Designing a minibinder against a Streptomyces helix-turn-helix regulator

The target is a helix-turn-helix transcriptional regulator from Streptomyces, or possibly one domain of it. Its site spans helices, strands and loops, and faces a 69-residue minibinder.

Target sequence: MIPPVQRVWVGCSRPTLGGALVTHQTVGHQRTPDRDGPLADCPDDALVPPGDEPRCPVDITLAALGGRWTPLVLREFLRRGQATYTELSAALPSLSDKVLSDRLAQLTRAGVIERHRIPGWPPRVRYELTGPGRALEPVLRGMWEWGTARRDTSA

Starting binder: SLRRFFSEEDLRIFRAPDISAADMERLVRKMGPEARRLYREFLREGAKRGNSEQETRRQLRDYLEDEYQ

Backbone model:
Amino acid sequence: MIPPVQRVWVGCSRPTLGGALVTHQTVGHQRTPDRDGPLADCPDDALVPPGDEPRCPVDITLAALGGRWTPLVLREFLRRGQATYTELSAALPSLSDKVLSDRLAQLTRAGVIERHRIPGWPPRVRYELTGPGRALEPVLRGMWEWGTARRDTSA
Amino acid sequence: SLRRFFSEEDLRIFRAPDISAADMERLVRKMGPEARRLYREFLREGAKRGNSEQETRRQLRDYLEDEYQ
């Protein structure tokens, strides 16, 4: 289940002056919404050597979306709902076949898209965006908004 | 991915709008016996439905592209 989106947390800057001294939740004046911000569930053991250590929720998102081209492939699915490999290749001609294949496998492993054989003749194989996959739209939008702001001020 | 079987030139031929019978046979032979069997099956099923062999080759190409991603 995707948690409710940020009504509770709107970091206006970390006005905290030290751990328990943090008094600033500048928006969402709910009673003590505490430090529920990003990475709250990422304990220090996320810094241990590689292996079978527990994963921060952000690591789960990165496993689904990581890689420079993966957001572009997801965006095609957000636009279309479903697509064949051939349609994606035509829509993203700068991606090599290996990159596109690898990203489709990545998104499939993460449950963002599903591969379906469509009954009938000729046989067809399509990828379809899942409910969890559709829920990534606000994440992609946030990435776009942040990057746009940085590009416009840096250039 | 198809790059396990095909050179860059093979891929260009495979993706051409109207792949010839000779080229399709050569390319499916490079993919192995299962692809050759699929080609025969697609030709048989296409003929049953009145499809031209060229239509059938395009259908097989699209299927193989999507299957072997």

The site includes helical residues Tyr85, Thr86, Asp97 and Ser101, strand residues Arg115, Arg117, Arg124, Val125 and Tyr127, and loop residues Thr84, Trp121, Pro122 and Pro123. Below, residues numbered 84 or higher are the target's, and all others, including every swap, are the binder's.

All structures and effects on binding here are computed, not measured. Each mutant is built on the best design so far and compared with it, beginning with the starting binder.

Q: Is the Glu67Asp mutant predicted to bind more strongly or more weakly than the starting design?

A: More weakly, and the swap is dropped. Glu67, in helix 4, makes a salt bridge and a backbone hydrogen bond with the target's Arg115. The mutant has no reliable pose. Aspartate keeps the charge, but its shorter reach and smaller hydrocarbon surface may fit less well.

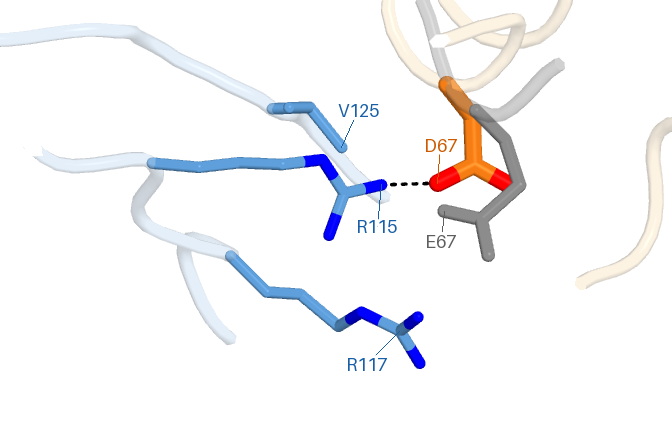
Glu67Asp near Arg115, Arg117 and Val125, with the old side chain gray, the new one orange and target residues blue. Only one of the repeated predictions is pictured each time, with dashes for its possible hydrogen bonds; the description keeps to bonds found in a majority of the models.

Q: Should I worry that Glu67Leu might wreck binding?

A: No, it is predicted to enhance it, and the swap is kept. Leucine gives up the salt bridge, retains the backbone hydrogen bond with Arg115 and packs against the target's Val125. Tyr63 also gains contact with Arg124. Nonpolar packing seems worth more here than a charge pair.

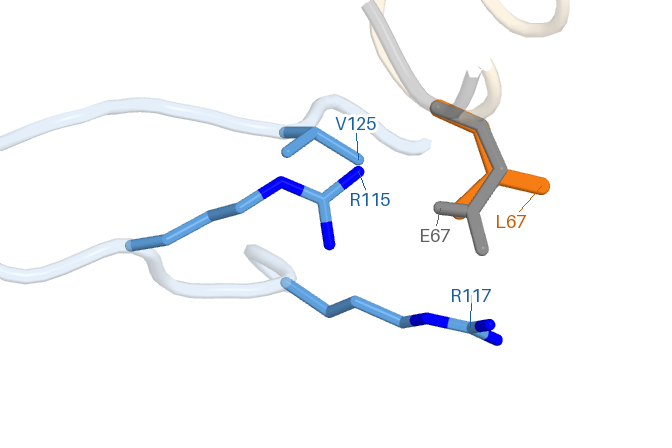
Glu67Leu with target residues Arg115, Arg117 and Val125.

Q: Do Arg3Lys, Phe42Val and Gln59Lys together make a better or a worse binder?

A: A far worse one, by prediction. Beforehand, Arg3 in the opening loop forms a salt bridge with Asp97, Phe42 in helix 3 rests on Trp121 and Pro123, and Gln59 in helix 4 touches Pro122. Afterwards, the binder cannot be placed with confidence. Shrinking the aromatic ring to valine may leave a gap, but no swap can be singled out.

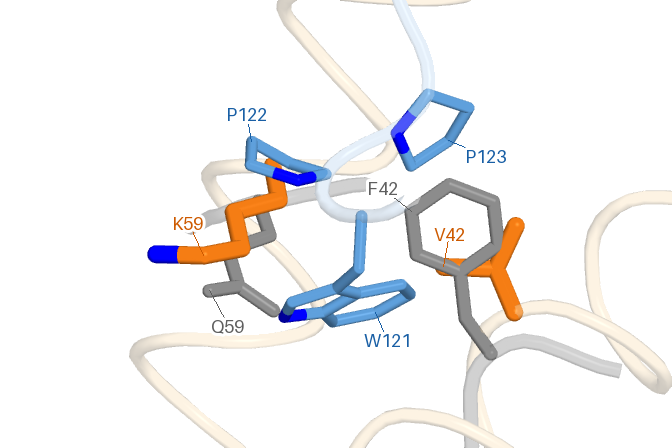
Phe42Val and Gln59Lys with target residues Trp121, Pro122 and Pro123.

Q: Is Arg3His expected to be stronger or weaker than the best design so far?

A: Neither; it is about on par, so Arg3 stays. Histidine replaces the salt bridge to the target's Asp97 with a hydrogen bond and packing on the same residue. That partner apparently does not require a full positive charge.

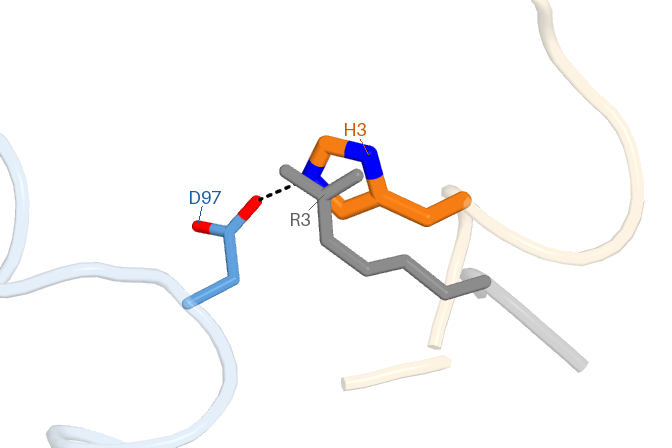
Arg3His with target residue Asp97.

Q: Is there reason to fear that Arg49His hurts binding?

A: Yes, binding is predicted to worsen. Both side chains at this helix 3 position lie against the target's Trp121, but in the mutant Asp66 loses its backbone hydrogen bond with Arg115. Arginine's long, flat-tipped side chain may suit the tryptophan ring better, with the change shifting the binder slightly.

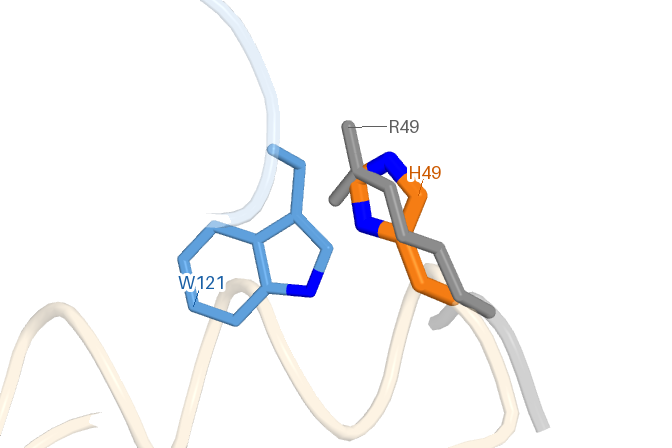
Arg49His with target residue Trp121.

Q: Could you assess whether Glu45Lys gives a better or a worse binder?

A: A worse one, as modelled. Glutamate and lysine both pack against Trp121 from helix 3, so the contacts do not explain the loss. Possibly a positive charge is unwelcome one turn from the binder's Arg49 and facing an arginine-rich site.

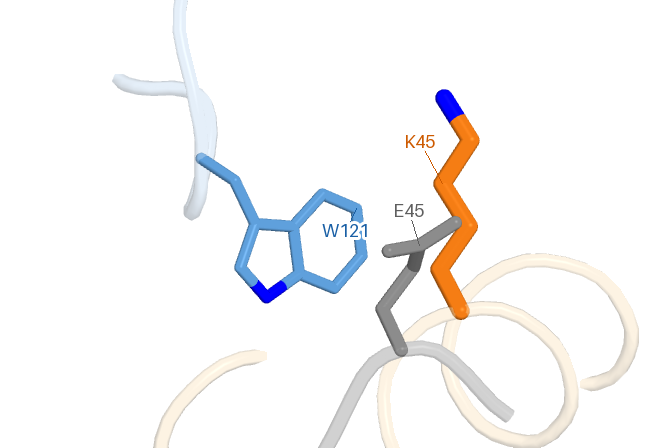
Glu45Lys with target residue Trp121.

Q: Is the mutant with Glu41Val, Tyr63Asp and Gln69Met stronger or weaker?

A: Far weaker, the prediction says. Glu41 in helix 3 only grazes Trp121, whereas Tyr63 in helix 4 covers Pro123, Arg124 and Val125. The terminal Gln69 packs against Tyr85 and hydrogen-bonds to Ser101. The mutant finds no dependable pose. Putting a small charged group on a largely nonpolar patch makes Tyr63Asp a suspect, though it is not isolated.

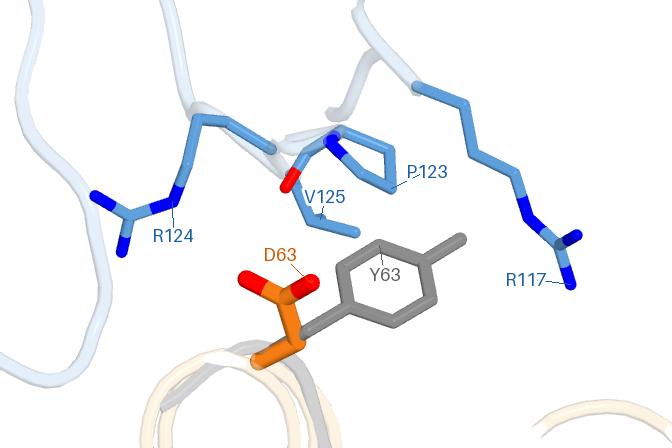
Tyr63Asp, laid onto the earlier design's pose, with target residues Arg117, Pro123, Arg124 and Val125.

Q: Should I be concerned about combining Arg3His, Tyr68Asn and Gln69His?

A: No, predicted binding improves, and all three swaps carry forward. His3 again hydrogen-bonds to Asp97 and packs against it. Tyr68, ending helix 4, only brushes Arg115, and Asn68 has no lasting target contact. His69 stays against Tyr85 and trades the Ser101 bond for a backbone hydrogen bond with Tyr127. Tyr63 and Leu67 both lose contact with Val125. Since Arg3His alone changes little, the gain probably involves position 68, 69 or both.

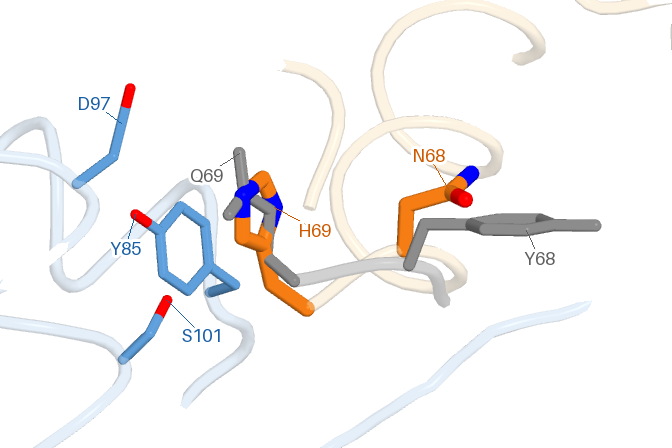
Gln69His and Tyr68Asn with target residues Tyr85, Asp97 and Ser101.

Q: Does Leu11Met turn this into a better or a worse binder?

A: Neither; predicted binding stays comparable, and Leu11 remains. Both residues at this helix 1 position hardly reach the target's Asp97. Exchanging similar nonpolar side chains at the rim plausibly matters little.

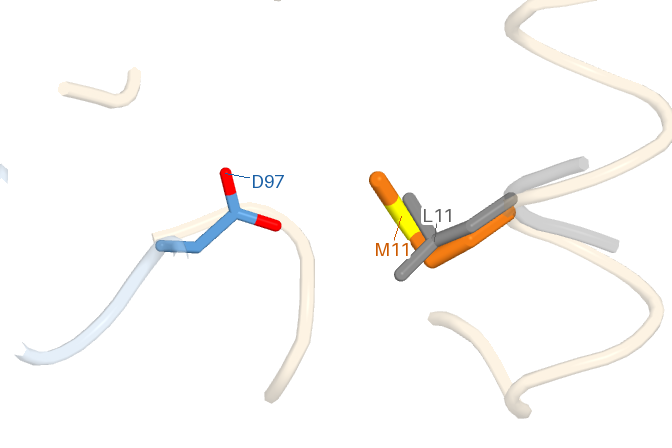
Leu11Met with target residue Asp97.

Q: Is Phe42Tyr predicted to strengthen or weaken binding?

A: Neither, so the swap is not adopted. Tyrosine lies against Trp121 and Pro123 as phenylalanine does. Glu41 gains packing on Trp121, while Gln59 loses it on Pro122. The ring seems to do the work, and the added hydroxyl is tolerated.

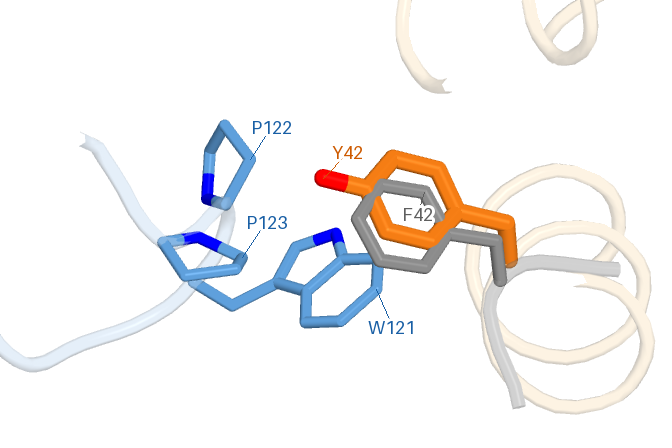
Phe42Tyr with target residues Trp121, Pro122 and Pro123.

Q: Might His3Tyr, Phe42Trp and Tyr63Val spoil binding?

A: Yes, it is predicted to become far worse. Tyr3 loses histidine's hold on Asp97, Trp42 contacts Trp121 and Pro122 instead of Trp121 and Pro123, and Val63 scarcely reaches Pro123, leaving Arg124 behind. Arg49, Gln59 and Glu65 also lose their packing. A new Glu34 salt bridge with Arg117 and new packing by Leu38 and Glu41 do not compensate. Together, the swaps appear to reseat the binder less favorably.

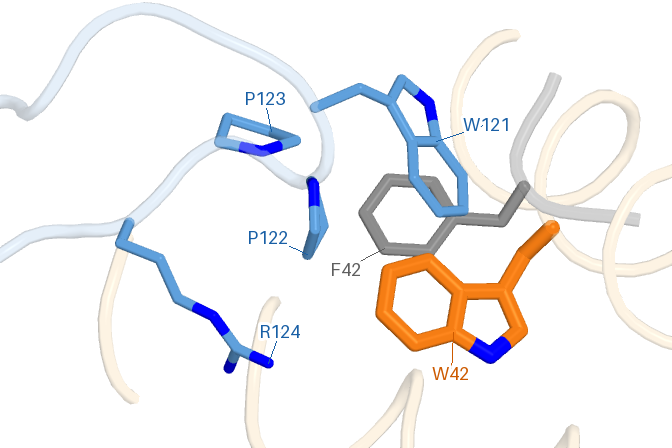
Phe42Trp with target residues Trp121, Pro122, Pro123 and Arg124.

Q: Would Phe42Tyr, Glu45Arg and Asp62Gly make a better or a worse binder?

A: A worse one, as computed. Tyr42 shifts from Pro123 to Pro122 while keeping Trp121, which Arg45 also still touches. Position 62, in helix 4, only skims Thr86 either way. Glu34 pairs with Arg117 and Leu38 gains packing, but His3 loses its hydrogen bond, and Arg49 and Gln59 their packing. Phe42Tyr alone is neutral, so suspicion falls on the positive charge at 45 or on glycine, which tends to loosen helices.

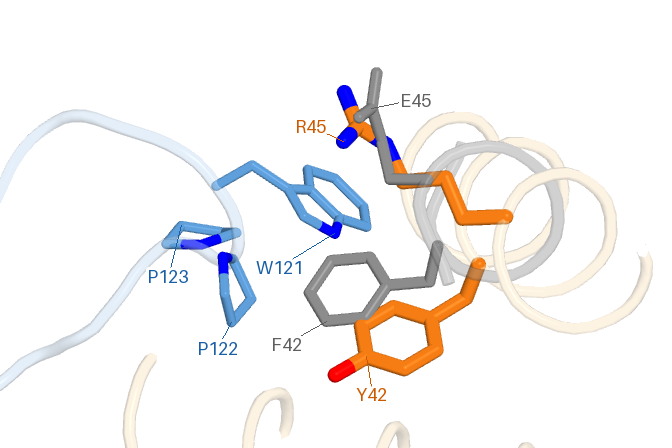
Phe42Tyr and Glu45Arg with target residues Trp121, Pro122 and Pro123.

Q: Is the mutant with Asn51Ser, Asp62Leu and Glu65Asn stronger or weaker?

A: Far weaker in the prediction. Loop residue 51 loses its faint contact with Trp121, and Leu62 remains marginal at Thr86. Glu65, in helix 4, packs against Tyr85 close to the like-charged Asp97; Asn65 hydrogen-bonds to Thr86 instead. Tyr63 and Leu67 gain packing, but the His3 bond to Asp97 and the Asp66 backbone bond with Arg115 disappear. Those losses may outweigh any relief of repulsion.

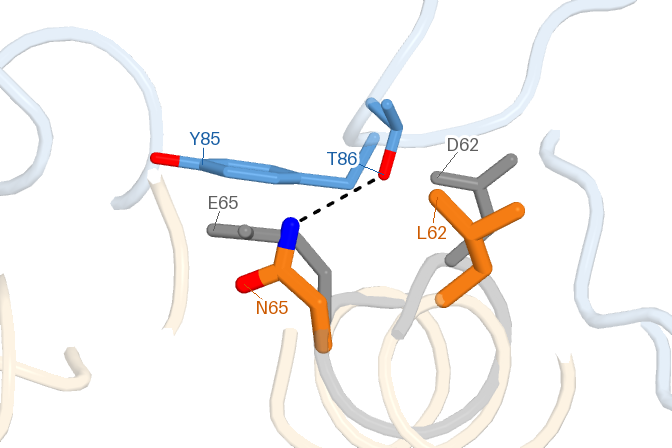
Glu65Asn and Asp62Leu with target residues Tyr85 and Thr86.

Q: Should Asn51Trp, Tyr63Asp and His69Thr make me nervous about binding?

A: Yes, it is expected to fall sharply. The swaps put bulk at the edge of Trp121, remove the ring lying on Pro123 and Arg124, and replace the histidine that meets Tyr85 and Tyr127. No trustworthy pose results. Tyr63Asp again accompanies a large loss, which suggests the ring matters without proving it.

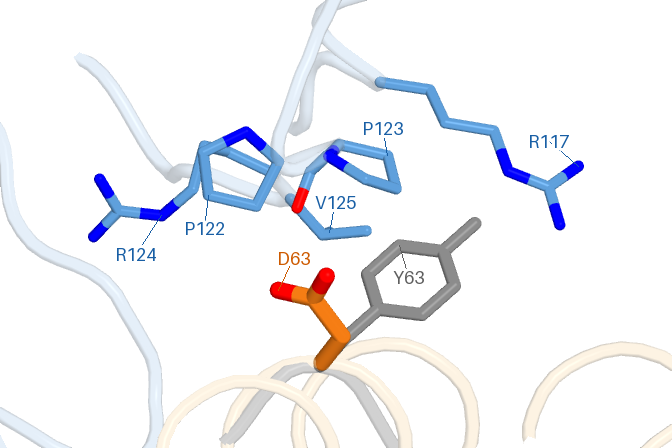
Tyr63Asp, laid onto the earlier design's pose, with target residues Arg117, Pro122, Pro123, Arg124 and Val125.

Q: Can you tell me whether Asp66Val yields a better or a worse binder?

A: A far worse one, by prediction. From helix 4, Asp66 packs against Thr84, hydrogen-bonds to the backbone of Tyr85 and Thr86 and to the Thr86 side chain, and makes a backbone bond with Arg115. With valine, the pose becomes uncertain. Its side chain cannot accept hydrogen bonds, so this lone swap probably removes an anchor.

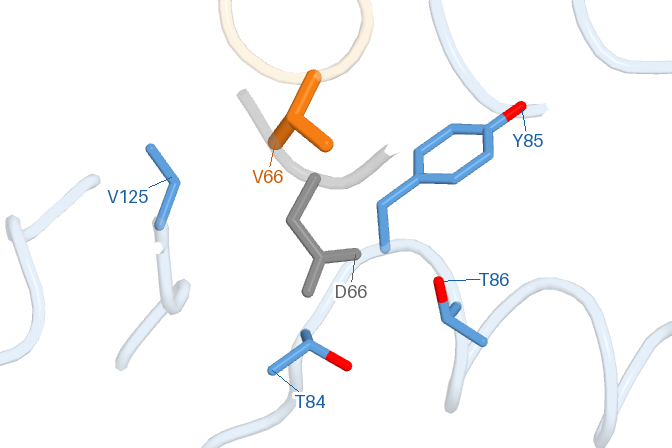
Asp66Val with target residues Thr84, Tyr85, Thr86 and Val125.

Q: Is Gln59Leu a stronger or a weaker binder than the best design so far?

A: It is predicted to be stronger, and the swap is kept. Glutamine packs only against Pro122, while leucine also reaches Trp121. Tyr63 and Leu67 regain Val125. A nonpolar side chain likely suits these tryptophan and proline rings better than an amide does.

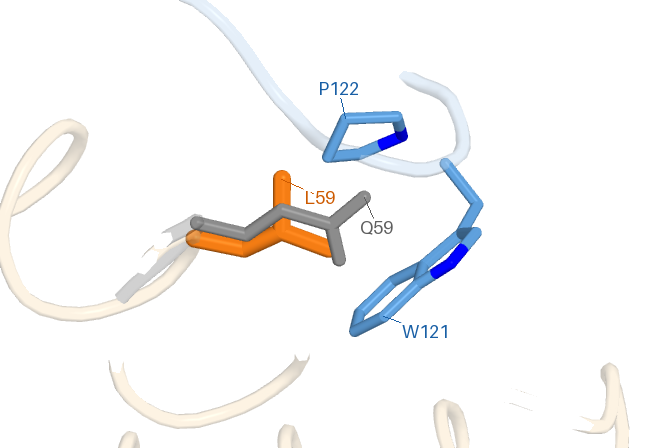
Gln59Leu with target residues Trp121 and Pro122.

Q: Could Arg49His, Asn51Leu and Glu65Met damage binding?

A: Yes, modelled binding worsens. His49 stays on Trp121, Leu51 now packs there too, and Met65 keeps Tyr85 without the charge near Asp97. Asp62 gains packing on Thr86, but His3 lets go of Asp97 and Tyr63 of Arg124. Arg49His is unfavorable alone and may contribute, leaving the other swaps' effects unclear.

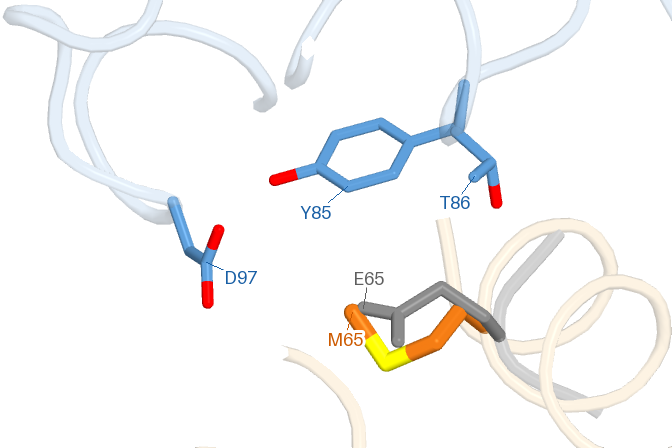
Glu65Met with target residues Tyr85, Thr86 and Asp97.

The overall best design carries Arg3His, Gln59Leu, Glu67Leu, Tyr68Asn and Gln69His. It is predicted to bind far better than the starting design, with a confidently modelled interface.

Final binder: SLHRFFSEEDLRIFRAPDISAADMERLVRKMGPEARRLYREFLREGAKRGNSEQETRRLLRDYLEDLNH

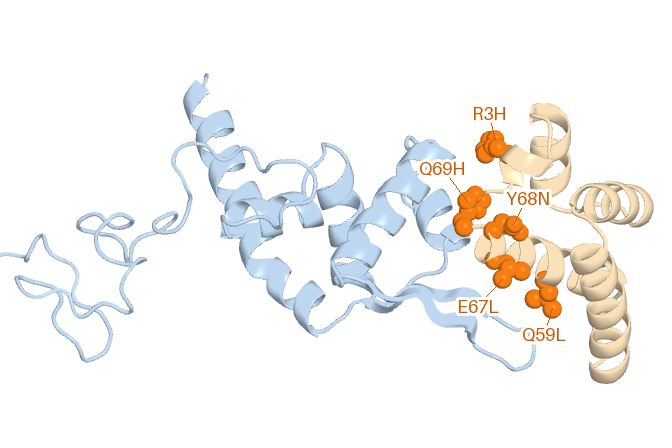
The final complex, with the target pale blue, the binder pale orange and side chains that differ from the start as orange spheres.

The predictions favor a polar anchor surrounded by close packing. The anchor is the binder's Asp66, hydrogen-bonded to the target's Tyr85 and Thr86. Leucine suits position 59, against Trp121 and Pro122, and position 67, against Arg117 and Val125. Phenylalanine or tyrosine serves at 42, on Trp121 and Pro123, with Glu45 and Arg49 also lining Trp121. Tyr63 spans Pro123, Arg124 and Val125 and hydrogen-bonds to Arg117. At the edges, histidine or arginine at 3 joins Arg15 in engaging Asp97, while Glu65 and His69 rest on Tyr85.

The predictions argue against valine at 66, aspartate at 67, histidine at 49 and lysine at 45. Smaller side chains at 42 or 63 and replacements for Glu65 also look risky, although these appear only alongside other swaps.